Q: The target is an Actinomycetota tetratricopeptide repeat protein, or possibly one domain of it: MYEWYTRGLELLRSGSASAALQLLIRAADAEPGSHSIREALGRAQFGARLFGEAAESFRGIVEEEPAEDYARFGLGLALSRMGDLEGAVEHLALAAAMRPDNQDYTRALRHARATLESRRRPTPDAEERDEGQ

The starting minibinder is: MEEDIDELLDELFEILGEGADDPEAYQSFLREVGPLAAEVDRELRNIPDPEERRRKLRRFFRKMRRIARRRFGR

Folding the sequences together gives this model.
């Protein structure tokens, strides 16, 4: 772990996401395969309101480790902020299924689902048994 | 018939117990879930219809429930 990563985490804790971002980009370039650094980078990108970049950072972790619940949670949150509520619900549901006792995950899932449902219109085909088709 | 995702999550919570009681068993469960999560991720990349995506997600949760029942005897 290099000083860029450690200092970046300190800046994240103090709420300085944009400053943390500069250091964490350097740390990620130095160790591209580190999921800890990539997670911190995604957090910094999210805090800096760079939601597309945050989603890409978290998705990179998820593609390599599909059961990484926190990275899925981060991806779902970033997608929600980008307006992709269907994708957000999908990843938040996966994170919640992996850690059903985590109230942050289940709360985020319920919020995303409620927002998505408020945008939907019910269809008139409520009958699930078609007339023989 | 389509089970609600909240119902599936509640059932998973019941089967897994408090989850943290046996960390090794829980990590073994997640290790088995990983390939299934990769599979659903691949499937969803190629499905634009939101209702079909929800059906695939519910199918994945049913698979998780089956794994949890096998591992924890529920």
């Amino acid at each position: 772990m290099y000083e860029w990563y450690t200092r970046g985490l300190e800046l994240l804790r103090s709420g300085s996401a944009s400053a943390a971002l500069q250091l964490l980009i350097r740390a990620a370039d130095a160790e591209p395969g580190s999921h800890s650094i990539r997670e911190a980078l995604g957090r910094a990108q999210f805090g800096a309101r760079l939601f597309g970049e945050a989603a890409e950072s978290f998705r990179g972790i998820v593609e390599e480790e599909p059961a990484e619940d926190y990275a899925r949670f981060g991806l779902g949150l970033a997608l929600s902020r980008m307006g992709d509520l269907e994708g957000a619900v999908e990843h938040l549901a996966l994170a919640a299924a992996m850690r059903p006792d985590n109230q942050d995950y289940t709360r985020a899932l319920r919020h995303a689902r409620a927002t998505l449902e408020s945008r939907r219109r019910p269809t008139p085909d409520a009958e699930e048994r078609d007339e023989g088709q | 018939m389509e089970e609600d995702i909240d119902e599936l999550l509640d059932e998973l919570f019941e089967i897994l117990g408090e989850g943290a009681d046996d960390p090794e068993a829980y990590q073994s469960f997640l290790r088995e879930v990983g390939p299934l999560a990769a599979e659903v991720d691949r499937e969803l990349r190629n499905i634009p219809d939101p209702e079909e995506r929800r059906r695939k997600l519910r199918r994945f949760f049913r698979k998780m429930r089956r794994i949890a029942r096998r591992r924890f005897g529920r």

A: All the structures and binding outcomes here come from prediction rather than measurement.

Q: The first step is Phe61→Tyr, in the binder's third helix. Phe61 lies against the target's Ala93, Leu94 and Ala97. What happens?

A: It is predicted to destabilize the complex greatly, so the starting sequence remains the working design. The variant cannot be placed reliably on the target. Possibly the added hydroxyl finds neither room nor a partner on this nonpolar patch.

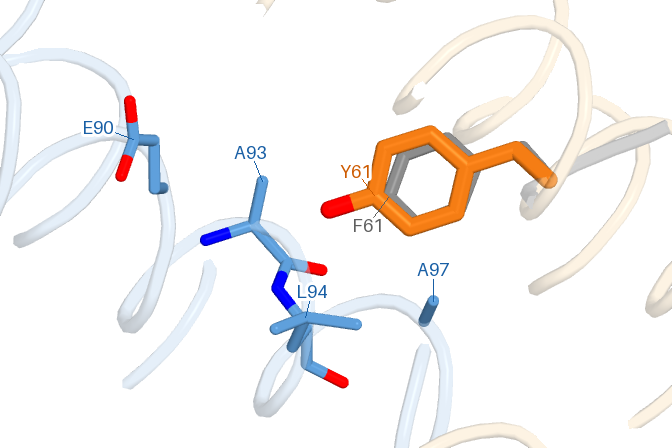
Phe61→Tyr, laid onto the earlier pose by the target's Glu90, Ala93, Leu94 and Ala97, with the old side chain gray, the new one orange and target residues blue. The close-ups each come from a single predicted structure, whose polar contacts are dashed; the text counts only contacts that most of the models share.

Q: What about Glu18→Tyr/Leu30→Ile/Leu57→Glu? Glu18 has no lasting target contact, Leu30 touches the target's Met98, and Leu57 meets its Glu90 and Leu94.

A: The combination underperforms in silico and is dropped. Again the binding position is uncertain. A carboxylate at binder position 57 could be repelled by the target's Glu90, but this step cannot single out a cause.

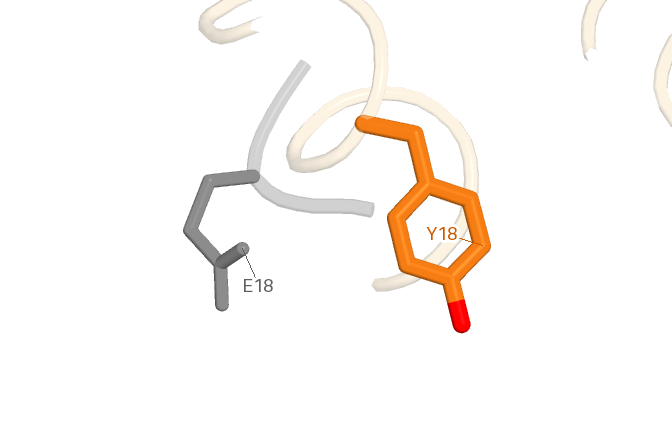
Glu18→Tyr, laid onto the earlier pose, with no target residue near enough to draw.

Q: How does Ala38→Asn fare? This alanine, in the second helix, rests against the target's loop residue Pro66.

A: It is predicted to stabilize the complex and becomes the working design. Asn38 keeps the Pro66 contact and hydrogen-bonds to the target's Arg72 and Val62 backbone, bonds that a methyl group cannot make and that probably explain the gain. The binder's Asp41 also trades the target's Arg72 for Arg59 and His91.

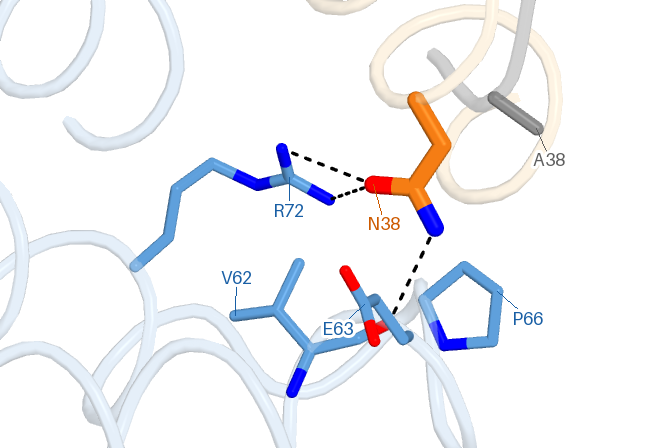
Ala38→Asn with the target's Val62, Glu63, Pro66 and Arg72.

Q: And Ile5→Leu/Phe13→Ala/Val33→Phe? Phe13, in the first helix, touches the target's Pro100 and Asp101, while Ile5 and Val33 make no consistent contact.

A: This outperforms the working design in silico, and all three are carried forward. Leu5 reaches the target's Arg113, Ala13 retains Pro100, and Phe33 covers Leu94, Ala97 and Met98. Burying that hydrophobic surface under a ring plausibly helps, though this step alone cannot assign the credit.

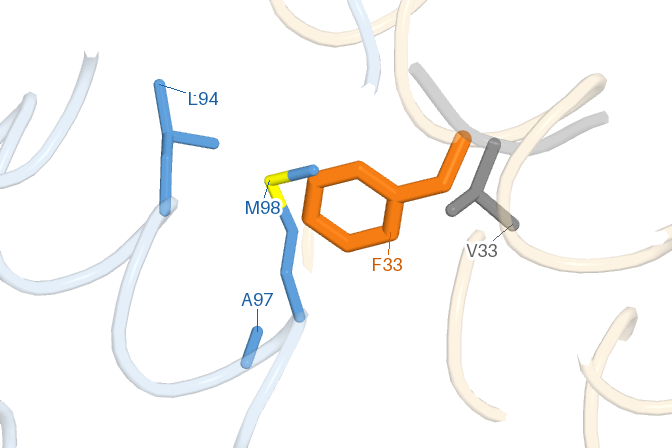
Val33→Phe with the target's Leu94, Ala97 and Met98.

Q: What does Phe33→Val do alone, replacing the ring that lies over the target's Leu94, Ala97 and Met98?

A: The result is expected to be a weaker binder, so Phe33 stays. Valine makes no sustained contact, apparently being too short to reach the patch. This suggests that the ring contributes to the previous gain.

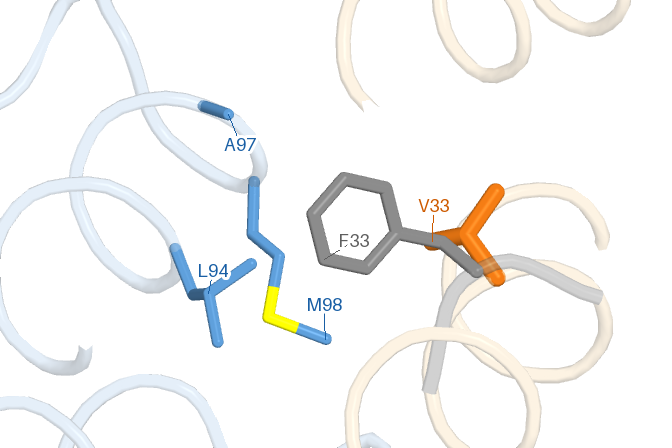
Phe33→Val with the target's Leu94, Ala97 and Met98.

Q: Next is Pro35→Glu, in the second helix, where the proline touches the target's Pro66.

A: That variant is expected to be a stronger binder and takes over as the working design. Glu35 touches the same Pro66 and adds no salt bridge, so the contacts do not explain the gain. Removing a proline may let the helix form more regularly.

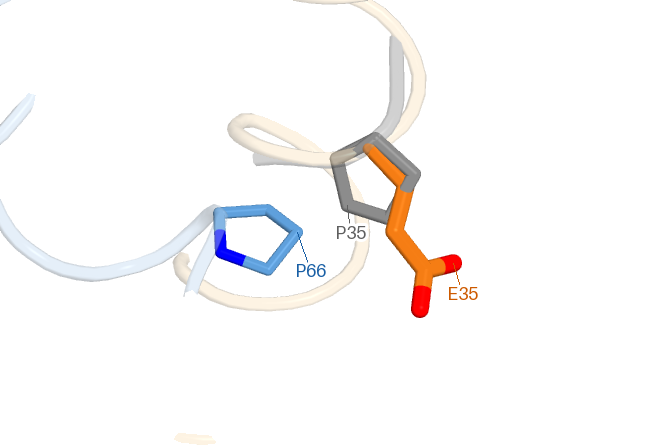
Pro35→Glu with the target's Pro66.

Q: What comes of Gly17→Glu, at a binder position with no regular target contact?

A: Predicted stability is essentially unchanged, and the glycine stays. The glutamate does not engage the target either.

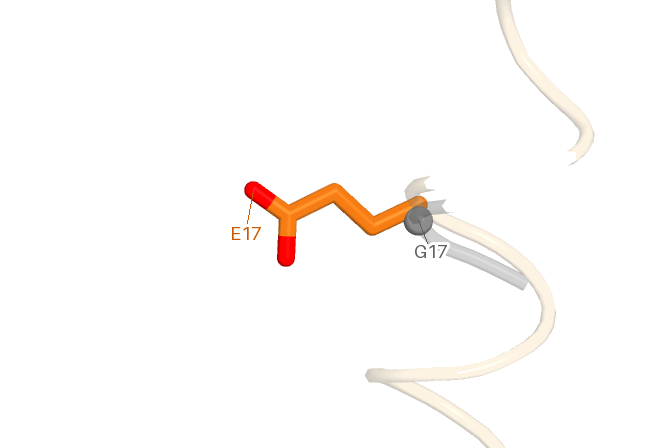
Gly17→Glu, with no target residue close enough to show.

Q: The binder's Leu44 leans on the target's Glu90. How does Leu44→Ile compare?

A: The two perform about equally in silico, so Leu44 is retained. Isoleucine only grazes Glu90, which suggests that close packing here matters little.

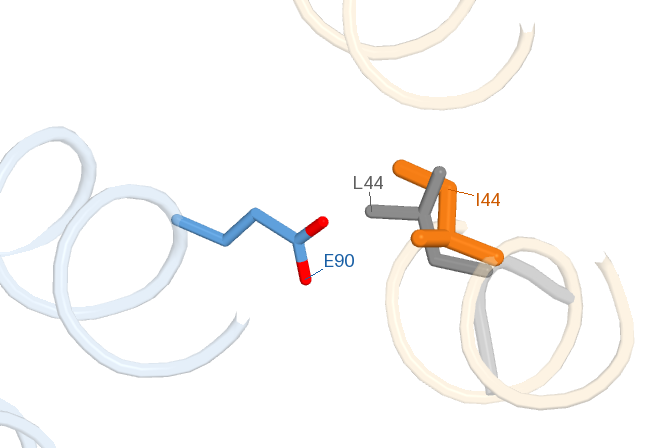
Leu44→Ile with the target's Glu90.

Q: Consider Arg53→Met/Arg54→Lys/Phe61→Val, all in the third helix. Arg53 forms a salt bridge with the target's Glu90. Arg54 forms one with Glu86 and lies against the like-charged Arg120, while Phe61 covers Ala93, Leu94 and Ala97.

A: Together they are predicted to destabilize the complex severely, and none is kept. Met53 touches the target's Glu86, Lys54 pairs with Glu117 instead, and Val61 scarcely reaches Ala97. Losing the original salt bridges, the ring's packing, or both could be responsible.

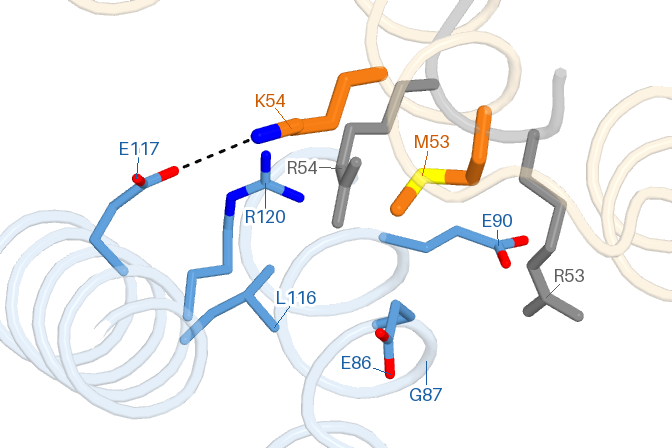
Arg54→Lys and Arg53→Met with target residues including Glu86, Glu90, Glu117 and Arg120.

Q: What about Leu30→Arg, where the leucine sits against the target's Met98?

A: It underperforms badly in silico and is discarded. Arg30 gains a salt bridge with the target's Asp69 and a hydrogen bond to the Ala67 backbone, but it leaves Met98 and comes near the positive Arg99. The new polar bonds apparently cannot offset the lost hydrophobic contact and the repulsion.

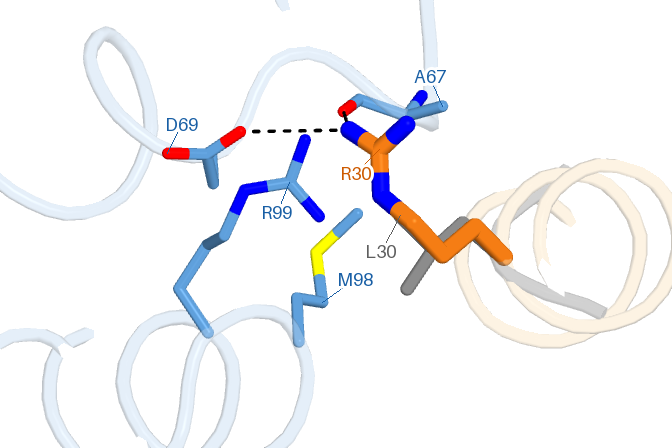
Leu30→Arg with the target's Ala67, Asp69, Met98 and Arg99.

Q: How does Glu35→Asn do, given that the glutamate touches the target's Pro66?

A: Binding is expected to be about the same, and Glu35 stays. Asparagine keeps the Pro66 contact, so the negative charge seems unnecessary. That fits the idea that the earlier gain comes from removing the proline.

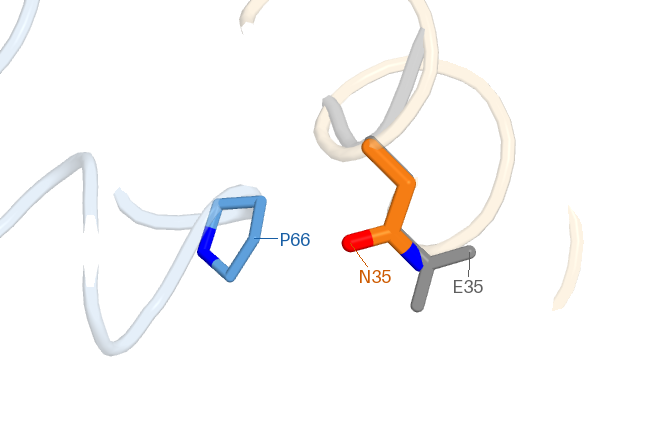
Glu35→Asn with the target's Pro66.

Q: And Phe33→Gln, at the ring covering the target's Leu94, Ala97 and Met98?

A: A much weaker binder is expected, so the substitution is rejected. Gln33 has no persistent contact, and the binder's Arg54 loses its salt bridge with the target's Glu86. A flexible polar amide is probably a poor cover for this hydrophobic patch.

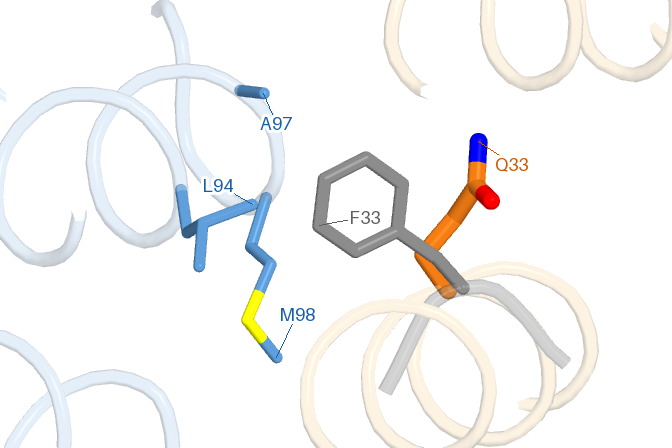
Phe33→Gln with the target's Leu94, Ala97 and Met98.

Q: What does Phe33→Val do now that the binder carries Glu35? The ring still contacts the target's Leu94, Ala97 and Met98.

A: This time it is predicted to destabilize the complex sharply, and Phe33 again stays. Valine just brushes the target's Leu94. The binder's Phe61 also loses Ala97, and its Arg53 switches from Glu90 to Asp84, hinting that the ring helps hold the neighboring helix in position.

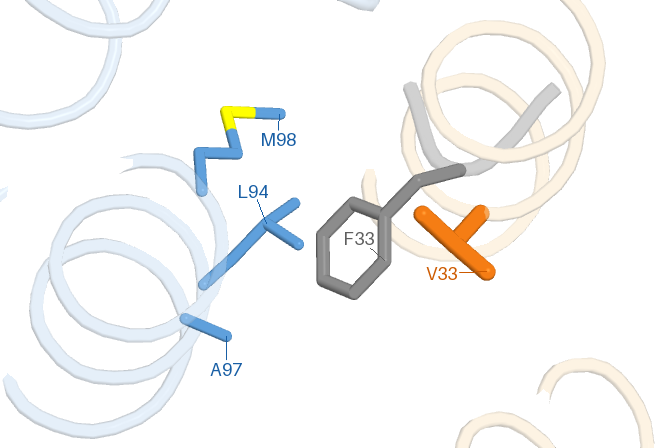
Phe33→Val with the target's Leu94, Ala97 and Met98.

Q: What happens with Glu51→Leu, in the third helix, where the glutamate has no stable target partner?

A: It makes no appreciable difference in silico and is not adopted. Leucine finds no partner either, so its hydrophobicity seems to add nothing here.

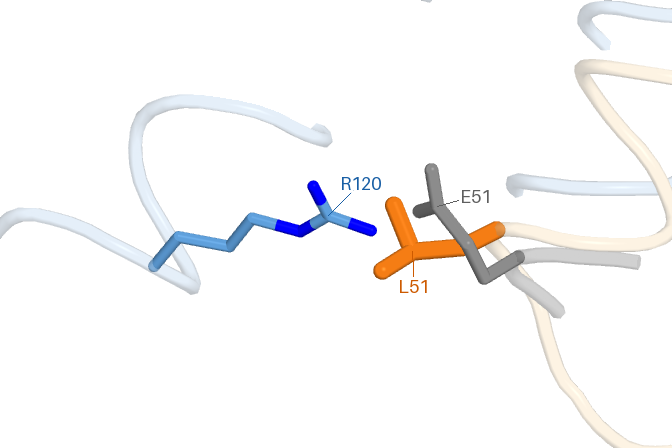
Glu51→Leu with the target's Arg120.

Q: Take Leu5→Phe/Arg54→Tyr/Phe60→Ile. Leu5 touches the target's Arg113, Arg54 pairs with Glu86 and lies against Arg120, and Phe60 meets Leu94.

A: The set falls far below the working design in silico and is left behind. Phe5 still touches the target's Arg113, but Tyr54 disengages and Ile60 hardly reaches Leu94. The lost salt bridge and thinner packing are both plausible causes, and an effect of Phe5 cannot be excluded.

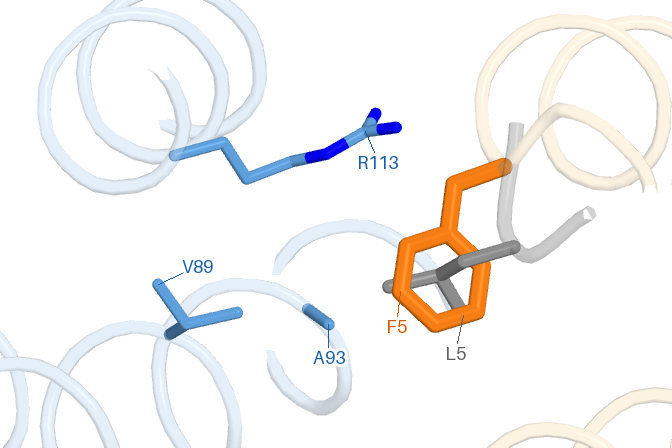
Leu5→Phe with the target's Val89, Ala93 and Arg113.

Q: How about Leu30→Ile by itself, at the contact with the target's Met98?

A: Predicted stability holds about level, and Leu30 remains. Isoleucine keeps the Met98 contact and adds the target's Ala67, so either aliphatic side chain seems to serve. This makes it a less likely cause of the second step's decline, although the surrounding sequence now differs.

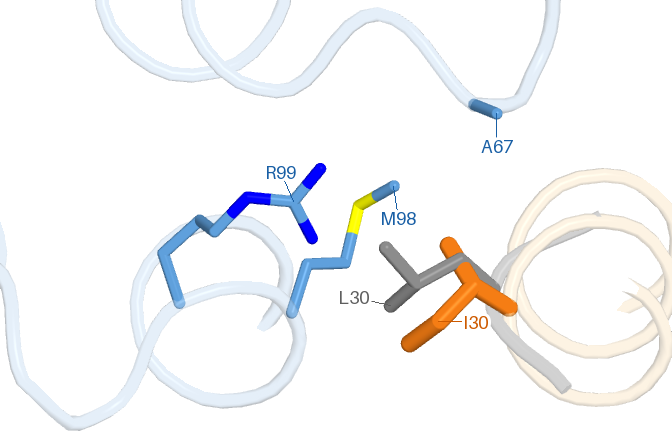
Leu30→Ile with the target's Ala67, Met98 and Arg99.

Q: What does Asp41→Leu do? In the second helix, this aspartate forms a salt bridge with the target's Arg59, touches and hydrogen-bonds to His91, and sits near the like-charged Glu90.

A: It is predicted to stabilize the complex and becomes the working design. Leu41 gives up the polar bonds and nestles against the target's His91 and Leu94. Extending the hydrophobic interface and removing a negative charge near Glu90 probably outweigh that loss.

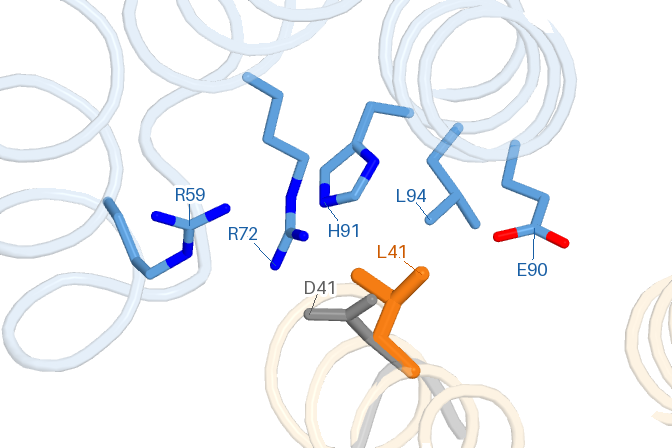
Asp41→Leu with the target's Arg59, Arg72, Glu90, His91 and Leu94.

Q: Which design is best overall?

A: That one, which differs from the start by Ile5→Leu/Phe13→Ala/Val33→Phe/Pro35→Glu/Ala38→Asn/Asp41→Leu. It is expected to be a far stronger binder, and its interface is predicted with confidence.

Its sequence is: MEEDLDELLDELAEILGEGADDPEAYQSFLREFGELANEVLRELRNIPDPEERRRKLRRFFRKMRRIARRRFGR

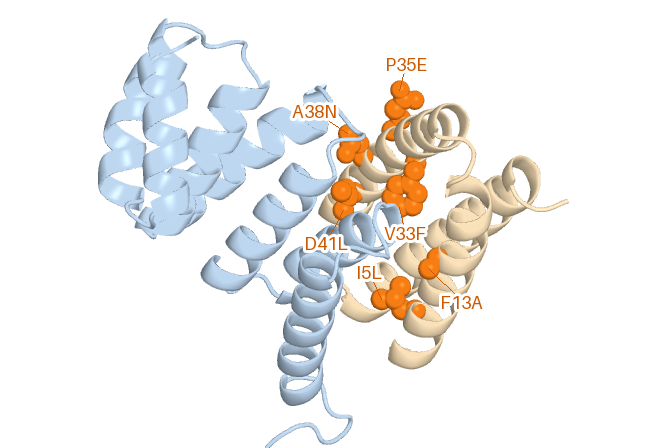
The whole final complex, with the target pale blue, the binder pale orange and side chains that differ from the start as orange spheres.

Q: What does this target want from a binder?

A: The predictions favor hydrophobic coverage of the target's Ala93, Leu94, Ala97 and Met98. On the binder, that means phenylalanine at 33 and 61, leucine or isoleucine at 30, and leucine at 41, which also reaches the target's His91.

Around that center, they favor asparagine at binder position 38, bonding to the target's Arg72 and Val62 backbone, and glutamate or asparagine rather than proline at 35. The binder's Arg53 and Arg54 pair with the target's Glu90 and Glu86, and its Leu57 and Phe60 add packing. These look worth keeping, though they are changed only in combinations. Binder positions 17, 44 and 51 tolerate the substitutions tried.

The predictions disfavor valine or glutamine at binder position 33, tyrosine at 61 and arginine at 30. At both 30 and 41, they prefer a well-placed hydrophobic side chain to a salt bridge that brings like charges together.